A glutamate on one of the target's helices sat at the heart of this binding site, pairing its negative charge with arginines from the binder. The target was a starvation-inducible DNA-binding protein from the Bacteroidota/Chlorobiota group, and its partner was an 84-residue helical minibinder. All structures and binding outcomes here were computed by a structure prediction model, and none was measured in the lab.

Target sequence: MKTAIGITDAHRQAVADVLSKILADETVLYIKTKNAHWNIEGADFYDKHKFFEAQFGQLDELIDNVAERIRSIGHYAPATMKSYLSLTQLTEVTGQRNDSKGFITELLEDHQSIITALREHIKSFANDFHDAGSSDFATGLMETHEKMAWFLRAHLK

Starting binder: SAEERARALFARAQAIEDKGGVSEAEKQEVYRLLVEALSLVPPVEELPDSEIDFRIAMRVMLRAGRNHGEPDISPELREKARQI

Modelled complex:
Amino acid sequence: MKTAIGITDAHRQAVADVLSKILADETVLYIKTKNAHWNIEGADFYDKHKFFEAQFGQLDELIDNVAERIRSIGHYAPATMKSYLSLTQLTEVTGQRNDSKGFITELLEDHQSIITALREHIKSFANDFHDAGSSDFATGLMETHEKMAWFLRAHLK
Amino acid sequence: SAEERARALFARAQAIEDKGGVSEAEKQEVYRLLVEALSLVPPVEELPDSEIDFRIAMRVMLRAGRNHGEPDISPELREKARQI
């Protein structure tokens, strides 16, 4: 069945490739946010435990939305950890971490990296690939990440 | 100081990026400068609050370069980048 939605096959493929990288970033960030939720220690434990839980809940919804956007433009979403690690711009944390400042700073870096990438993709989706729908979709993702980054940044004064 | 050296390396990377039309050799140089600069700042748990924005800017620039195509870099530099 052909996905005849008014965008060339080459442009749909290009959009799907970018969305797959975004999906990888979202998924890795989700796990990193769970790491913060699981391993936080300190005087502000309860507040941060709840805060990180709310944030990975938001990321779970974003993951599903990105994967389903890939499907709606006629491509399969990648669904293996190996593919996510190969596609992501994010770096996994390999050492033990349990402090609020460290988790918040790392997650803020990741959100701002994703925001920066989304800002470029918004332009290319509309202008290079003629997919205004995916441009609007990416704009919504970026706005959600901007709010999540604000909440993270607020912890750093 | 380590911070002053890191900022000098970042300024060099920024100057290359700001001129536009970045060659593959220049992408490799930007990547090398940013990795070295990031290696000079303390771990995030020891990072002074005044350096948080600086660390983030360097990391975002490094990642933005990868989003436009992976530079052809040595395995040693790639491993160092993975550790930071």

The binder's third helix supplied most of the interface. Its R55 and R59 formed salt bridges with that glutamate, E109, while its I52, I56 and V60 laid a hydrophobic strip along the target. Each variant was built on the best design so far and compared with it.

The first variant, V44M/I56N, was a much poorer predicted binder. V44, in a binder loop, had rested on target G102 and T105, and I56 on target L108, E109 and Q112. Afterward, the model could not place the binder reliably. A polar asparagine may have spoiled the hydrophobic strip, though the longer methionine could also have been responsible.

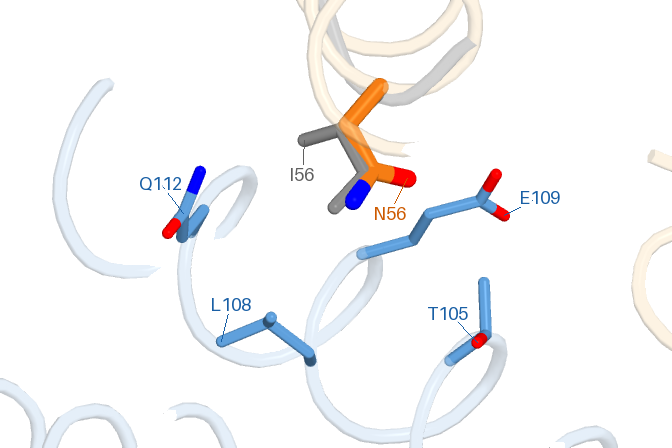
I56N overlaid on the earlier pose, with the old side chain gray, the new one orange, and target T105, L108, E109 and Q112 blue. The close-ups each come from a single predicted structure, whose polar contacts are dashed; the text goes by what most predictions agree on, which may be fewer bonds.

D49I/R63E was far less likely to bind, by the model. On helix 3, binder D49 had formed a salt bridge with target K101, and binder R63 with target D110. No dependable pose remained. Putting an acid near D110 plausibly caused repulsion, but the effects of the two mutations could not be separated.

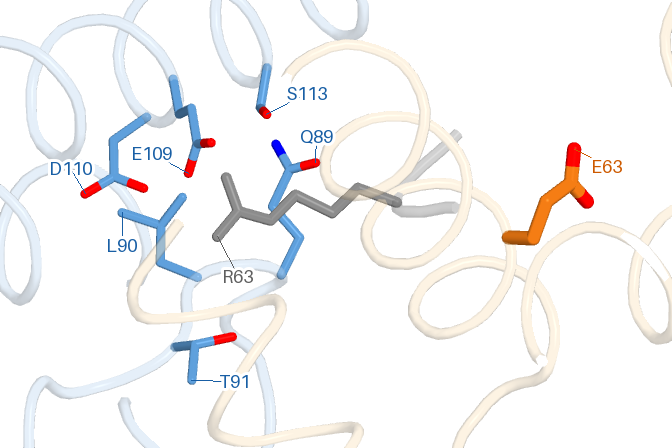
R63E on the earlier pose, with target Q89, L90, T91, D110 and S113.

R66W left predicted binding about the same and was not kept. Farther along helix 3, the arginine had only grazed target loop residues T88 and Q89. Tryptophan lay against both, and binder R63 gained packing with target S113, but the added contact brought no clear benefit.

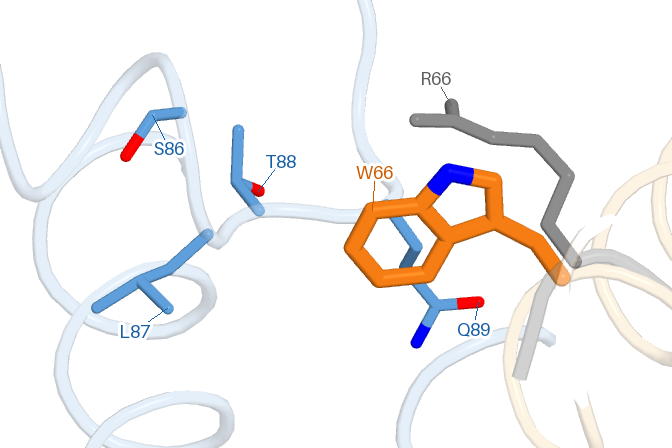
R66W beside target S86, L87, T88 and Q89.

D49L was predicted to diminish binding sharply. Leucine could not replace the aspartate's salt bridge to target K101, and the binder's placement became uncertain. This spot near the start of helix 3 seemed to suit a small, polar or acidic side chain.

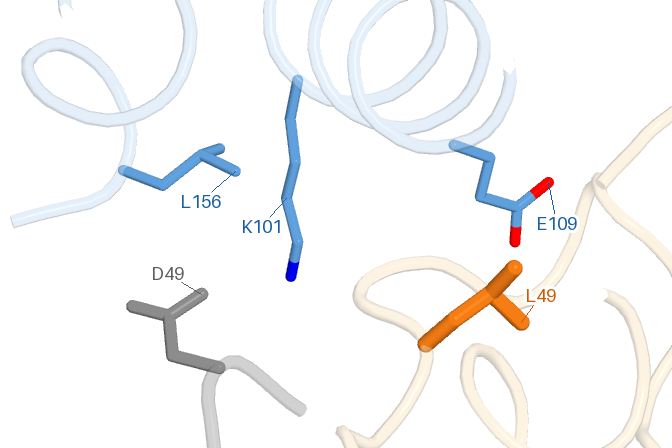
D49L on the earlier pose, with target K101, E109 and L156.

D49E/I52R was far inferior by the score, with no trustworthy pose. Glutamate kept the charge at binder position 49 but lengthened its reach, while arginine replaced an isoleucine that had leaned on target L156. Either the extra length or a charge at a hydrophobic contact could have done the damage.

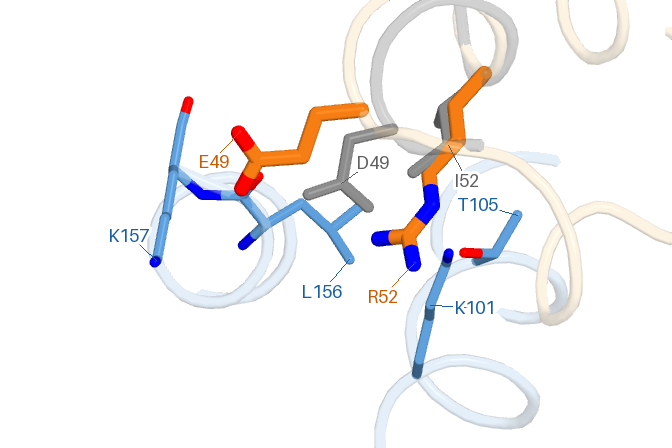
D49E/I52R on the earlier pose, with target K101, T105, L156 and K157.

D49V made a much poorer predicted binder, and the model found no settled arrangement for it. Like leucine, valine offered target K101 no charge to pair with. Its branching close to the backbone may also have suited the helix poorly.

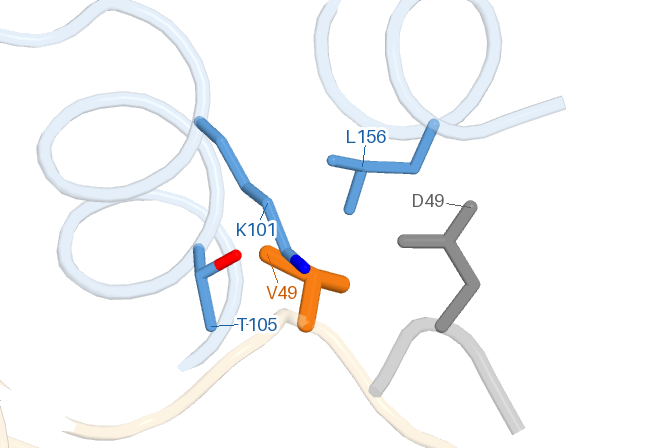
D49V on the earlier pose, with target K101, T105 and L156.

With I56K/N67D, the design was far less likely to bind, by the model. Binder I56 had nestled among target L108, E109 and Q112, whereas N67, late in helix 3, had merely brushed target Q89 and A117. The variant could not be positioned with confidence. Lost hydrophobic packing was a plausible cause, although the new aspartate may have contributed.

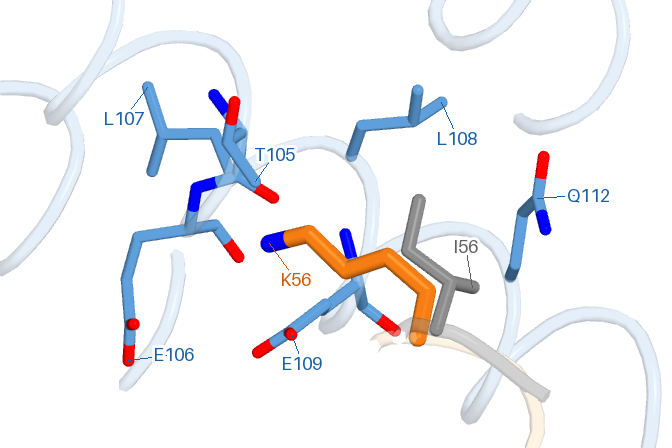
I56K on the earlier pose, with target residues including T105, L108, E109 and Q112.

E3R was predicted to diminish binding greatly. E3, in the binder's first helix, had no stable contact with the target, yet reversing its charge left the whole pose in doubt. The contacts did not explain this result.

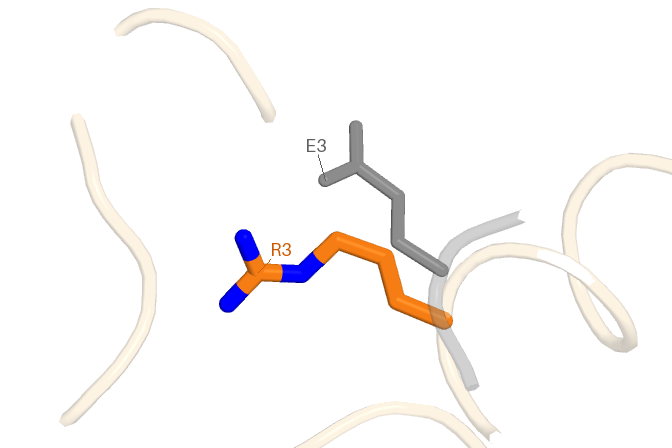
E3R on the earlier pose, with no target residue near enough to draw.

V60H was far inferior by the score. The binder's valine had fitted against target Q112 and T116, and with histidine no reliable complex emerged. The larger, more polar ring probably fitted badly where the helices met.

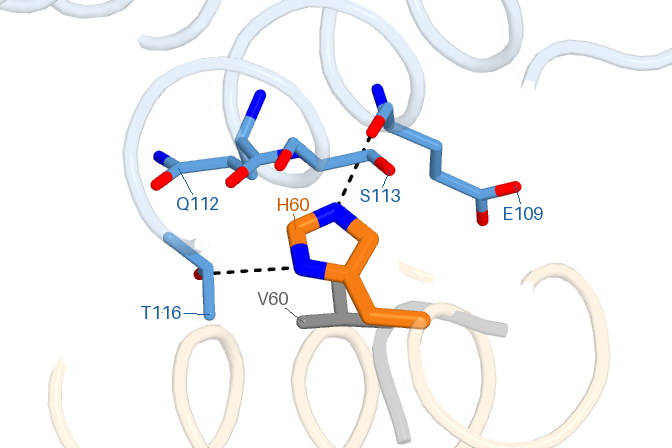
V60H beside target E109, Q112, S113 and T116.

Q83R gave a much poorer predicted binder. The glutamine, in the binder's fourth helix, had made no lasting contact with the target, and the variant's placement was uncertain. Here too, the contacts offered no explanation.

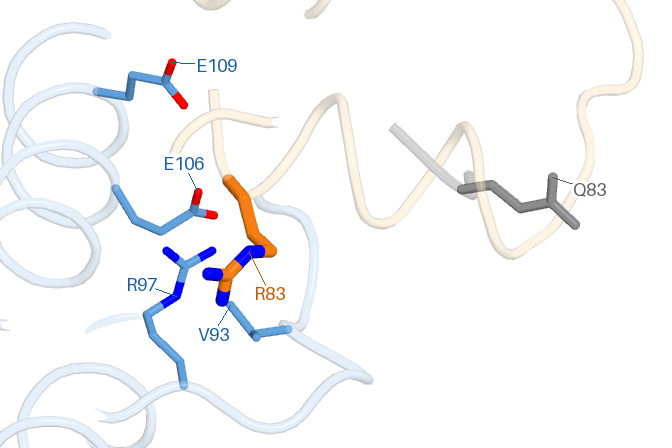
Q83R on the earlier pose, with target V93, R97, E106 and E109.

I56V/V60D was much less likely to bind, by the model, so the starting sequence remained the best design so far. One mutation trimmed the side chain lying on target L108, E109 and Q112, and the other put an acid where valine had met target Q112 and T116. No convincing pose survived, perhaps because one or both changes eroded the hydrophobic strip.

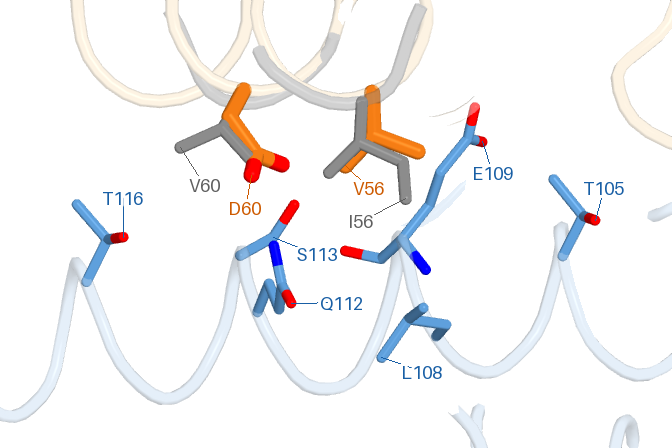
I56V/V60D on the earlier pose, with target L108, E109, Q112, S113 and T116.

R63Q was predicted to boost binding greatly and became the best design so far. The binder's arginine had paired with target D110 and hydrogen-bonded to target S113 and the Q89 backbone, but it also sat near the target's positively charged K32. Glutamine gave up the salt bridge and the Q89 bond while still resting on Q89 and L90. It hydrogen-bonded to target D110, S113, and both the backbone and side chain of T91.

A neutral amide can donate and accept hydrogen bonds, which probably let it satisfy this polar pocket without repelling either K32 or D110. That reading also fitted the earlier variant carrying glutamate here, similar in shape but negatively charged. Elsewhere, binder R66 gained packing on target Q89 and a hydrogen bond to the T88 backbone. The improvement came even though binder V60 lost touch with target T116 and binder R55 now lay near the like charge of target R97.

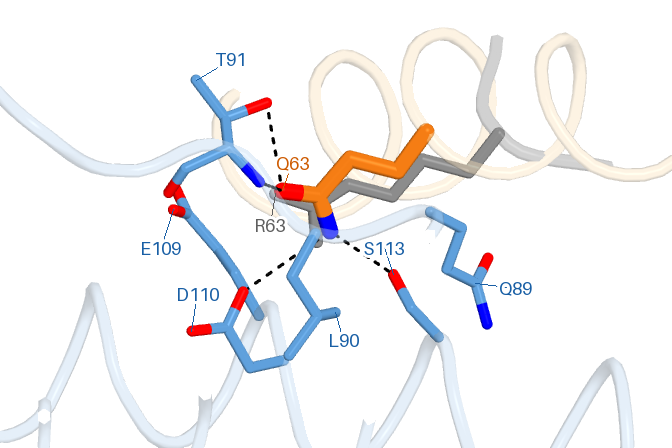
R63Q among target Q89, L90, T91, E109, D110 and S113.

On that new background, Q63M/R66F was far inferior by the score and had no well-defined pose. Methionine could not reproduce the glutamine's polar network, and phenylalanine could not make the hydrogen bonds from binder R66 to the target backbone at T88 and L90. This patch seemed to need polar partners, though neither mutation was tested alone.

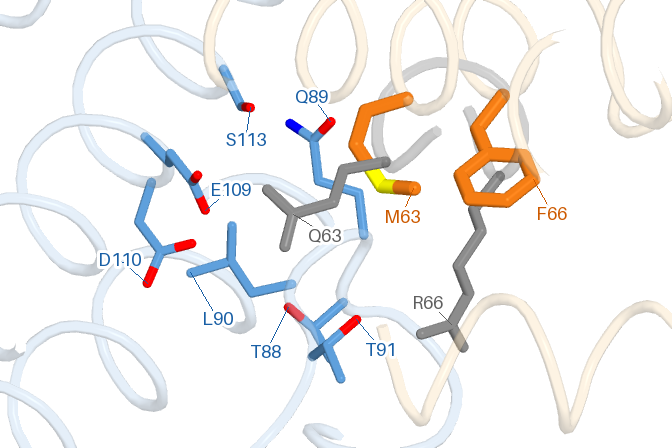
Q63M/R66F beside target T88, Q89, L90, T91, D110 and S113.

E45Q/R82A was a better predicted binder, and both mutations joined R63Q in the best design so far. In the binder's loop, E45 had formed a salt bridge with target R97 while lying close to the negative D99. Glutamine lost the bridge but settled against D99 and hydrogen-bonded to it.

In helix 4, alanine gave up the packing of binder R82 on target T91 and T94, yet kept the backbone-to-backbone hydrogen bond with T94. Binder V60 also gained contact with target S113. Relief of repulsion near D99 was a reasonable explanation, but the credit could not be assigned to either mutation.

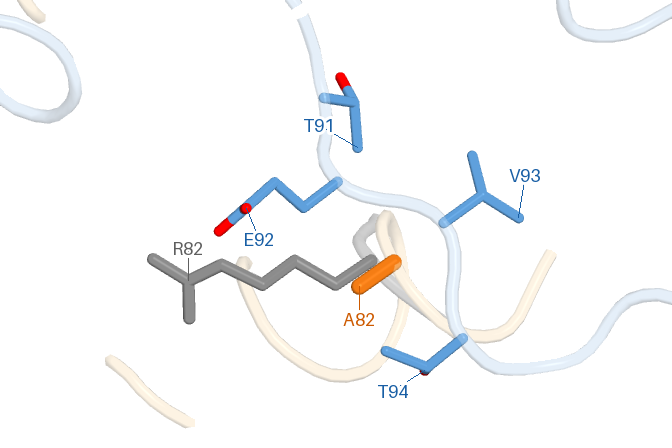
R82A beside target T91, E92, V93 and T94.

D49V, now made on this updated design, was again predicted to diminish binding sharply, leaving the pose unresolved. This time binder D49 had been resting against target K157, with no salt bridge to K101. Loss of that bridge therefore could not be the whole story, and the aspartate may also have helped stabilize the start of its helix.

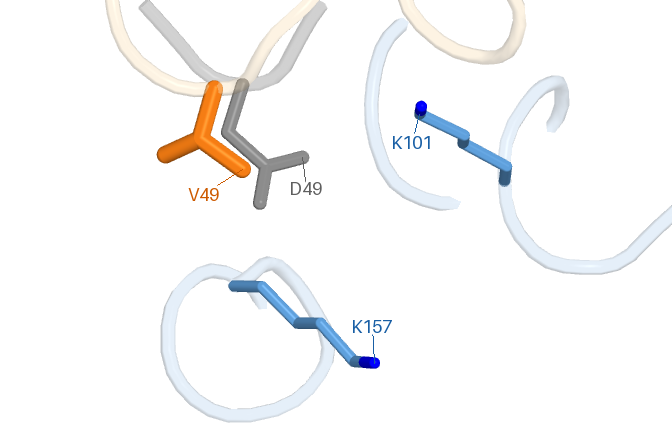
D49V on the earlier pose, with target K101 and K157.

The best design overall was E45Q/R63Q/R82A, a far better predicted binder than the start, with a confidently modelled interface.

Final binder: SAEERARALFARAQAIEDKGGVSEAEKQEVYRLLVEALSLVPPVQELPDSEIDFRIAMRVMLQAGRNHGEPDISPELREKAAQI

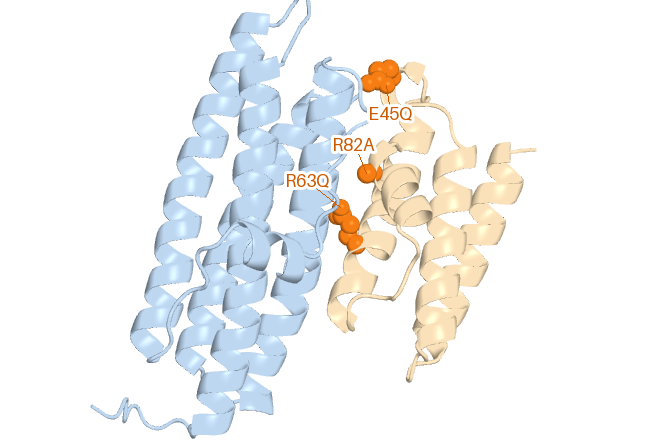
The final complex, with the target pale blue, the binder pale orange and the side chains of E45Q/R63Q/R82A as orange spheres.

For this target, the predictions favored a binder helix with compact hydrophobic side chains at I52, I56 and V60, and with R55 and R59 facing target E109, although those arginines were never varied. The clearest gain came from a neutral amide at binder position 63, bonded to target T91, D110 and S113. Around that core, binder R66 and N67 held the target loop from T88 to L90, A82 and Q83 bonded to target T94, and the L47 backbone bonded to target K101. Glutamine at 45 and alanine at 82 were favored as a pair.

The predictions also favored keeping the binder's short, acidic D49, and avoiding hydrophobic replacements there, histidine at 60, and arginine at 3 or 83. On the less direct evidence of paired mutations, they argued against polar or charged residues in the hydrophobic strip, an acid at 63, and replacing the hydrogen-bonding side chains at 63 and 66 together with nonpolar ones.